Side-chain preferences of a nanobody designed against a HicA family toxin

A tryptophan on a helix was the most distinctive residue of the site studied here, offering a broad aromatic face beside an aspartate, a glutamine and neighbouring strands. The target was a type II toxin-antitoxin system HicA family toxin from Candidatus Marinimicrobia, or possibly one domain of it, and the binder was a nanobody (VHH). All structures were models, and the effect of each change on binding was calculated rather than measured.

Target sequence: MSKRDKRLEEWKSNPKPVTNWGTVESDLIYYGFEIDKSGGGSHFQISHHLLIDQGGYGANGEFTIAVKNGRTIKRWALADIVQAIELIERKQNETE

Starting design: EVQLVESGGGLVQAGGSLRLSCVASGITSGISRAAWYRQPPGNERDWVATIRPASTEYADSVKGRFTVSRDNAKNTLYLQMNSLEPEDTATYYCWDAVYEIWGQGTLVTVSS

Here is the predicted structure of the unmutated complex.
Amino acid sequence: MSKRDKRLEEWKSNPKPVTNWGTVESDLIYYGFEIDKSGGGSHFQISHHLLIDQGGYGANGEFTIAVKNGRTIKRWALADIVQAIELIERKQNETE
Amino acid sequence: EVQLVESGGGLVQAGGSLRLSCVASGITSGISRAAWYRQPPGNERDWVATIRPASTEYADSVKGRFTVSRDNAKNTLYLQMNSLEPEDTATYYCWDAVYEIWGQGTLVTVSS
């Protein structure tokens, strides 16, 4: 089990604020997300093609997360990321 | 400017029902990652329910009686409250998780 796999399991079971955005960003890229920071400030737009047509995501499979001071992801944003990853993994397994 | 406005509170007898609304304005992405909280008189604000794109979650005290939902076209979050009990008396607040903002609250009073 990779460090990334262990980290995801920890986030699922005990979501706490994460103070290292770089780690979360690296994981998102690994899972195939695109990250758009052009909105400025503390809110980033995250997207994945497998989330197109999912309720609660934008028309291009996008959602917004808050990253405080460029580094802290609060509990609520982390749970959103986890749900998105789980949805993508489910869809990938269904098509294999 | 992002704002949340709750409505639908009022006086209801025990066993009755109310539907609360939370209208979001200034949010172009819509209200889809949100929660309802309540603050009983003289007490702390307690979590009631959470809605996310693919899940809902409820406090044990309201499971089976309360239902959270949303209408994306109206940018509105709802809390349907059934089988109300006097202990449900509180000011109910909606909260947006993306922007971390609160509404002003709507008072629900459940009489016995």

Residues were numbered sequentially along each chain, without an antibody numbering scheme. Initially, the binder's Thr50, Arg52, Trp95 and Ala97 surrounded the target's Trp76, while its Arg33 and Arg52 formed salt bridges with the target's Asp80. The binder's CDR2 also reached the target's Tyr57 and Gln83, and CDR3 met His43, Thr64 and Lys74. Each candidate was built on the best design so far and compared with it, and every change was made in the binder.

The first candidate, Arg52Trp in CDR2, underperformed in silico. The arginine had lain against the target's Trp76, hydrogen-bonded to its backbone and paired with Asp80. With tryptophan, no reliable binding arrangement emerged, perhaps because a rigid, bulky ring was hard to fit beside the helix.

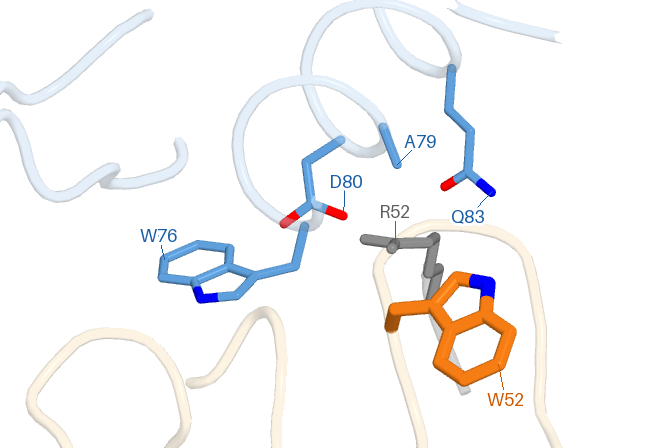
Arg52Trp near the target's Trp76, Ala79, Asp80 and Gln83, with the old side chain gray, the new one orange and target residues blue. Here and below, any dashes link polar atoms that lie close in one sampled model; the description keeps to bonds found in a majority of the models.

Ala54Asp, also in CDR2, was strongly disfavored by the calculation. The alanine had rested on the target's Gln83 and hydrogen-bonded to it through the backbone. The variant could not be placed with confidence, suggesting that a charged group was unwelcome on this part of the helix.

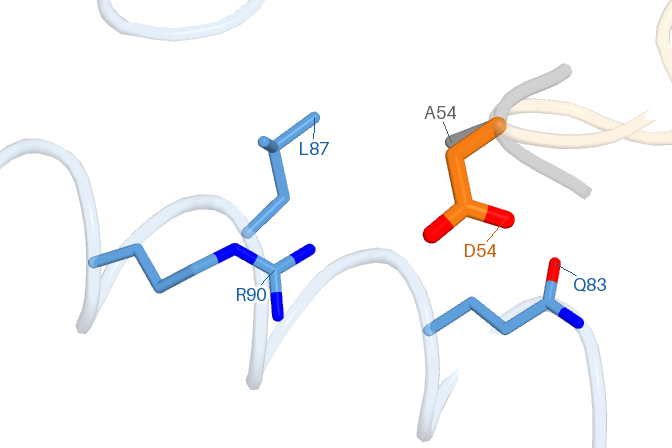
Ala54Asp with the target's Gln83, Leu87 and Arg90.

In CDR3, Tyr99His was predicted to be highly deleterious. The tyrosine had packed against His43 on a target strand. Histidine kept a ring, though a smaller and more polar one, and gave no dependable model of the complex.

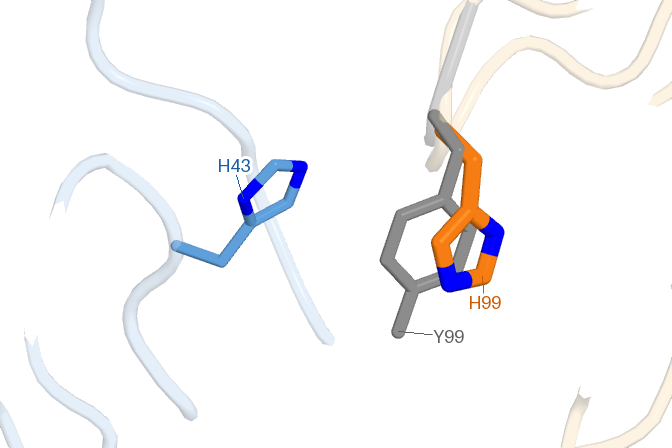
Tyr99His, overlaid on the earlier design's pose, with the target's His43.

Tyr99Asn was likewise expected to be a much weaker binder. Its placement was also uncertain, and a short amide presumably could not replace the broad surface that tyrosine presented to the target's His43.

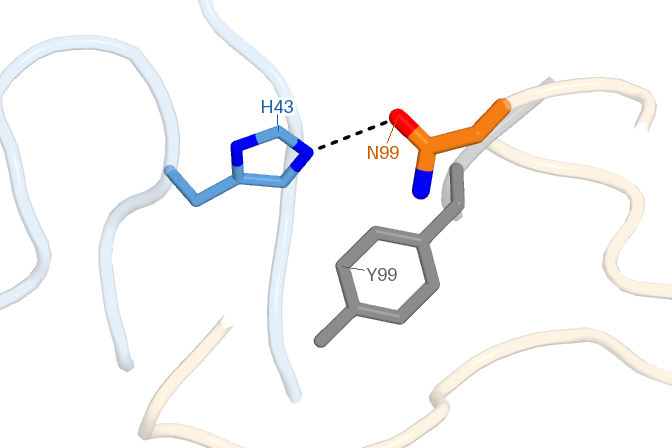
Tyr99Asn beside the target's His43.

Arg52Ser outperformed the starting design in silico and became the best design so far. Serine gave up the arginine's interactions with the target's Trp76 and Asp80, only grazing Asp80 and Gln83, and the nanobody shifted. In CDR1, Ser29 now met the target's Gln45 and hydrogen-bonded to Thr64, and Ser32 bonded to the Thr64 backbone. The binder's Arg33 lost its hydrogen bond to Gly56 and its packing on Phe63 and Asp80. A small side chain may have let the binder settle in a way that neither arginine nor tryptophan allowed.

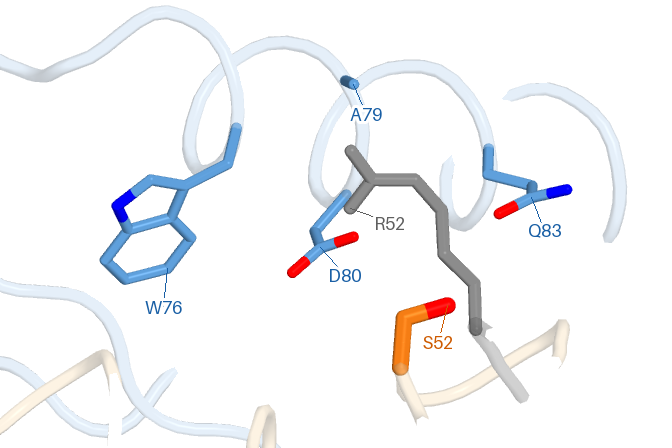
Arg52Ser with the target's Trp76, Ala79, Asp80 and Gln83.

Ser29Ala/Glu100Leu was expected to hurt binding severely. It removed both the CDR1 hydroxyl that bonded to the target's Thr64 and the CDR3 carboxylate that paired with Lys74. No convincing complex resulted, and the two changes could not be judged separately.

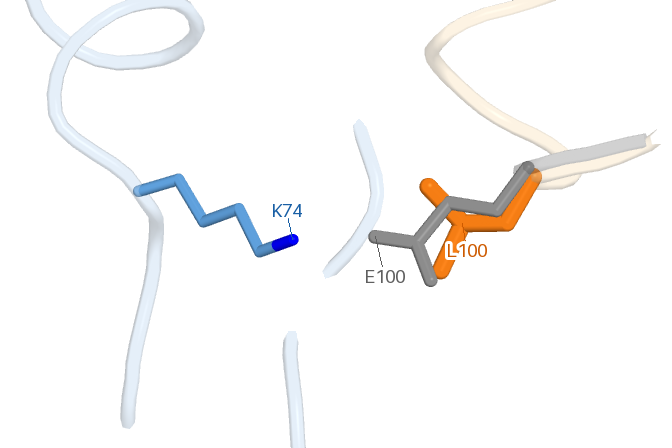
Glu100Leu, overlaid on the earlier design's pose, with the target's Lys74.

The calculation disfavored Ser32His in CDR1. Histidine packed on the target's Phe63 but gave up the serine's contact with Thr64, including the hydrogen bond to its backbone. The binder's Pro53 also left Phe63, and its Arg70 lost a bond to the Gly56 backbone. The new ring contact apparently did not make up for these losses.

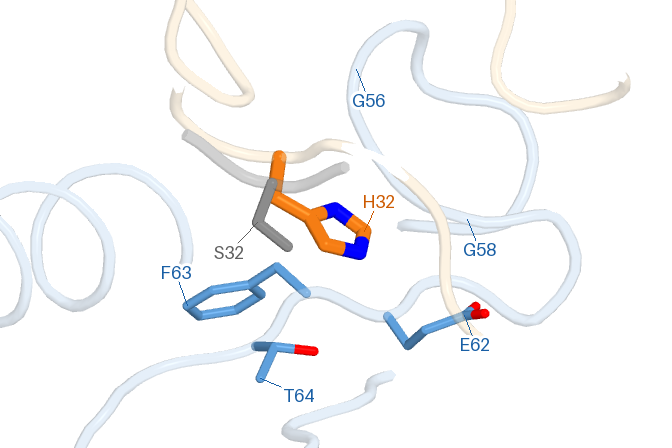
Ser32His among the target's Gly56, Gly58, Glu62, Phe63 and Thr64.

Ser29Phe was predicted to be beneficial and was carried forward with Ser52. Where serine had touched only the target's Gln45 and Thr64, phenylalanine spread over Asp36, Gly39, His43 and Phe44 as well, and the binder's adjacent Thr28 reached Gly39. Covering this surface with a large nonpolar ring seemed to be worth more than the lost hydrogen bond to Thr64.

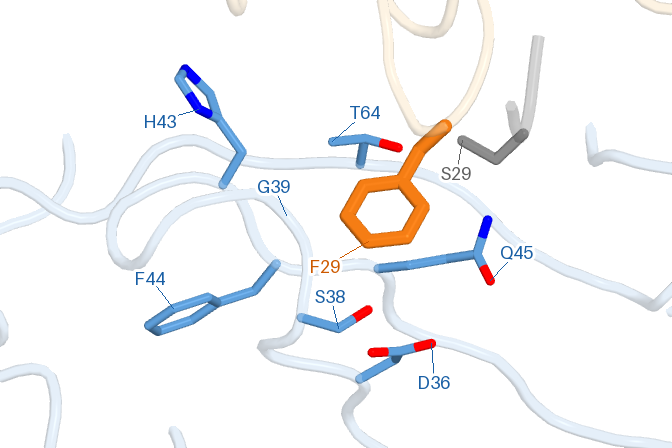
Ser29Phe with the target's Asp36, Ser38, Gly39, His43, Phe44, Gln45 and Thr64.

Ala54Lys was expected to be a weaker binder. Lysine kept the alanine's contact with the target's Gln83, added Tyr57 and hydrogen-bonded to the backbone of Gln54 and Gly55. These gains did not explain the result, although a cost of confining charge here would also fit the aspartate variant.

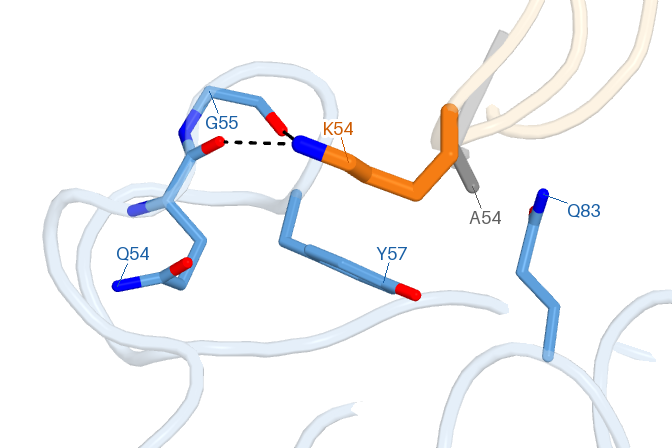
Ala54Lys with the target's Gln54, Gly55, Tyr57 and Gln83.

Phe29His/Pro53Lys underperformed by a wide margin in silico. It made the CDR1 ring smaller and more polar, and put a flexible cation in place of the CDR2 proline that had nestled against the target's Tyr57, Phe63 and Asp80. The complex could not be modelled reliably, and either change might have been responsible.

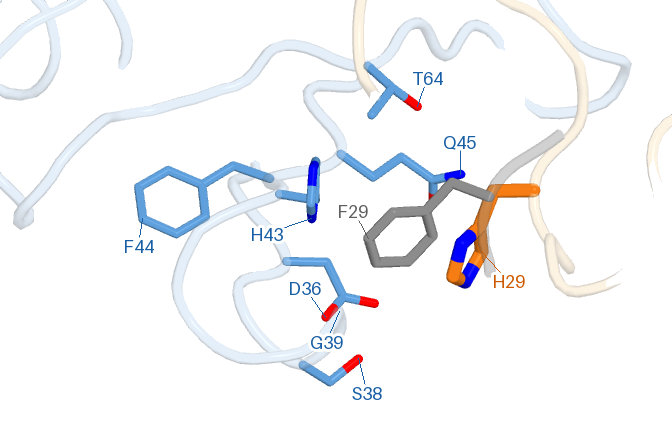
Phe29His, overlaid on the earlier design's pose, with target residues including Asp36, Gly39, His43, Gln45 and Thr64.

Ser52Asp was predicted to be strongly deleterious. The serine had only brushed the target's Asp80 and Gln83, yet its replacement left no credible binding arrangement. Repulsion from Asp80 was a plausible cause, implying that this position needed to be uncharged as well as small.

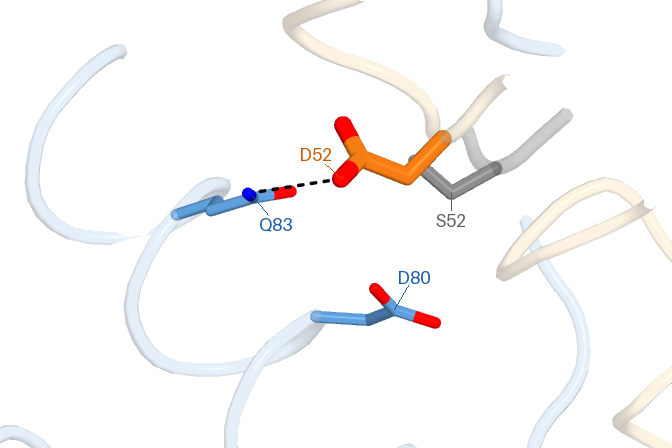
Ser52Asp near the target's Asp80 and Gln83.

The calculation heavily disfavored Tyr99Val. Valine scarcely reached the target's His43, on which tyrosine had packed. The binder's Ile31 gained contact with Tyr57, Gly58 and Phe63, but its Thr28 and Phe29 came away from Gly39, and Phe29 also left Asp36. Together with the histidine and asparagine variants, this pointed to a need for a large aromatic side chain at position 99.

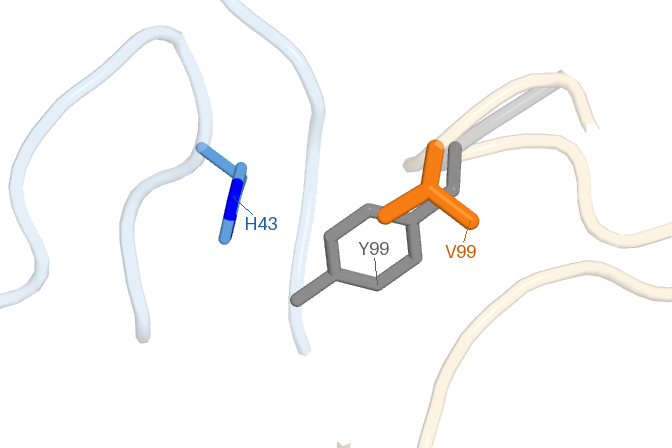
Tyr99Val beside the target's His43.

Thr28Trp in CDR1 was predicted to be roughly neutral and was not retained. Both residues touched only the target's Gly39, so the added bulk apparently found nothing further to cover.

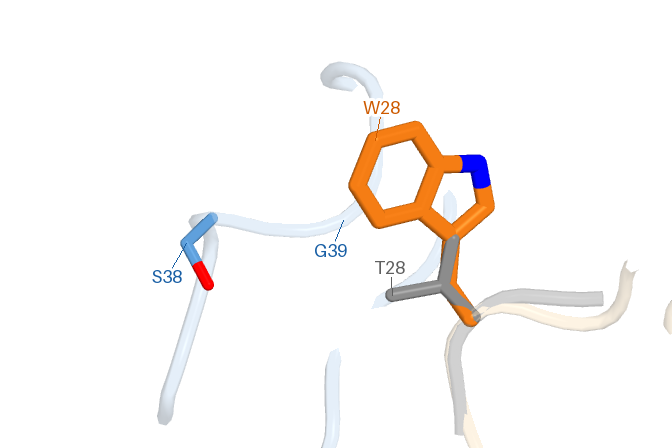
Thr28Trp with the target's Ser38 and Gly39.

Glu100Trp was expected to hurt binding greatly. Tryptophan could not keep the glutamate's salt bridge to the target's Lys74, and the model gave no trustworthy placement. As the earlier leucine variant had also lacked this charge, the ion pair may have mattered in this arrangement.

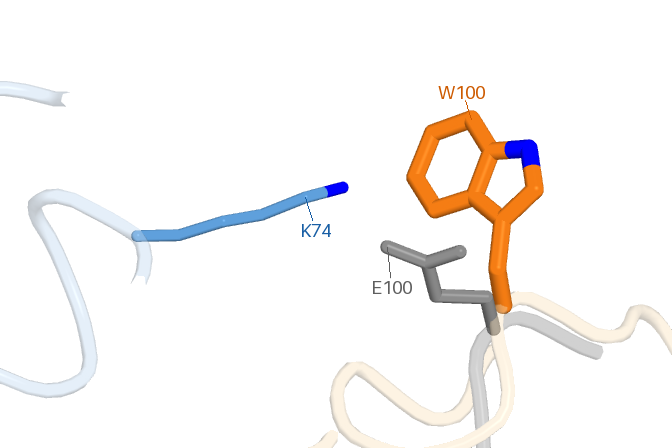
Glu100Trp, overlaid on the earlier design's pose, with the target's Lys74.

Pro53Glu was expected to be a far weaker binder. A compact ring against the target's Tyr57, Phe63 and Asp80 gave way to a carboxylate, and the binding mode became uncertain. As with lysine at this position, adding charge beside aromatic residues and loosening the loop could both have been costly.

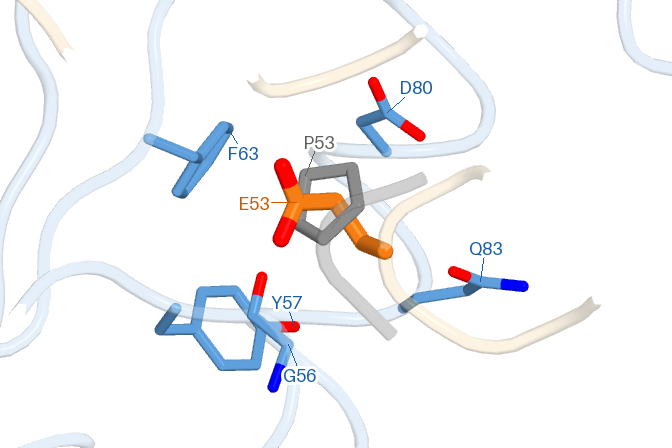
Pro53Glu among the target's Gly56, Tyr57, Phe63, Asp80 and Gln83.

Ser32Gln/Ala54Leu was favored by the calculation and became the best design so far. Unlike histidine, glutamine preserved the hydrogen bond to the target's Thr64 backbone, while also packing on Phe63 and bonding to Asp80. Leucine extended the alanine's contact with Gln83 to Tyr57 and Leu87, with a backbone hydrogen bond to Gln83 and without the charge of aspartate or lysine. The nanobody shifted again: its Ser52 bonded to Gln83, Arg33 regained packing on Asp80, and Phe29 moved from Asp36 and Gly39 toward Glu62, while Thr28 left Gly39. Neither change was tested alone, so the gain belonged to the pair.

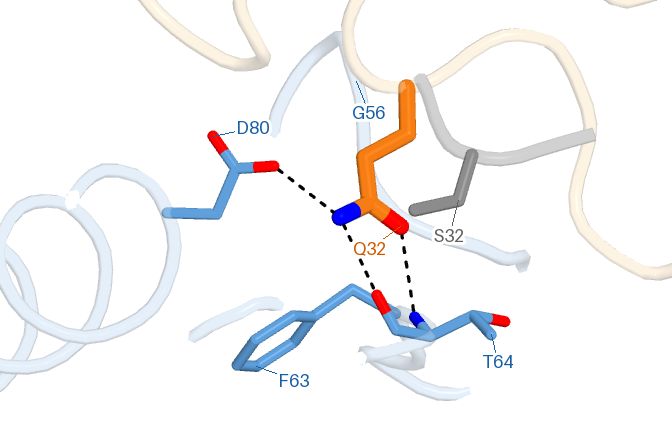
Ser32Gln with the target's Gly56, Phe63, Thr64 and Asp80.

Arg33Lys in CDR1 markedly underperformed in silico. The arginine had lain against the target's Trp76 and formed a salt bridge with Asp80. Lysine kept the charge but yielded no reliable complex, suggesting that the flat guanidinium group, suited to both an aromatic ring and a carboxylate, was important.

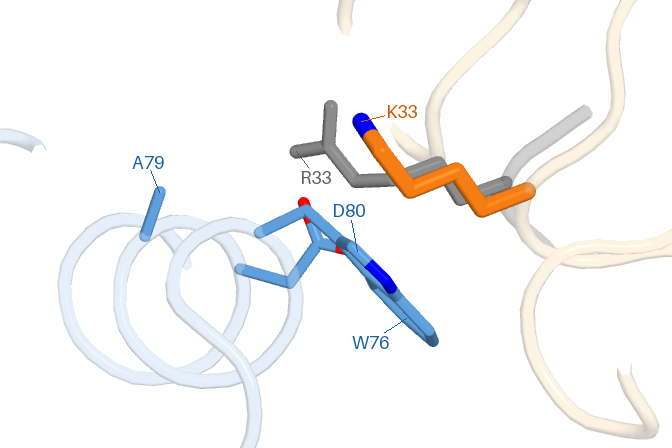
Arg33Lys with the target's Trp76, Ala79 and Asp80.

The best design overall carried Ser29Phe/Ser32Gln/Arg52Ser/Ala54Leu. It was expected to be a much stronger binder than the starting design, although its modelled interface was only moderately confident.

Final design: EVQLVESGGGLVQAGGSLRLSCVASGITFGIQRAAWYRQPPGNERDWVATISPLSTEYADSVKGRFTVSRDNAKNTLYLQMNSLEPEDTATYYCWDAVYEIWGQGTLVTVSS

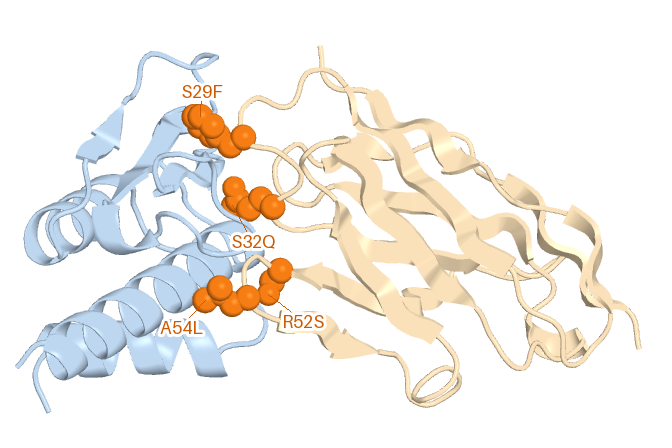
The whole final complex, with the target pale blue, the binder pale orange and side chains that differ from the start as orange spheres.

On the target's helix, the predictions favored a binder with arginine at position 33 spanning Trp76 and Asp80, while Trp95 and Ala97, which were never varied, also covered Trp76. In CDR2 they favored a small neutral residue at 52, proline at 53 against the target's Gly56 and Tyr57, and an uncharged residue at 54 near Gln83 and Leu87. Leucine served there in combination with glutamine at 32, which linked the target's Thr64 backbone to Asp80. On the strands, large aromatic rings were preferred, with phenylalanine at 29 against the target's Gln45 and nearby loop, and tyrosine at 99 against His43.

The predictions argued against introducing charge at binder positions 52 to 54, bulk at 52, histidine at 32, lysine at 33 or a smaller residue at 99, and enlarging position 28 offered nothing. They also favored keeping Glu100, although its salt bridge to the target's Lys74 was not among the contacts of the final model.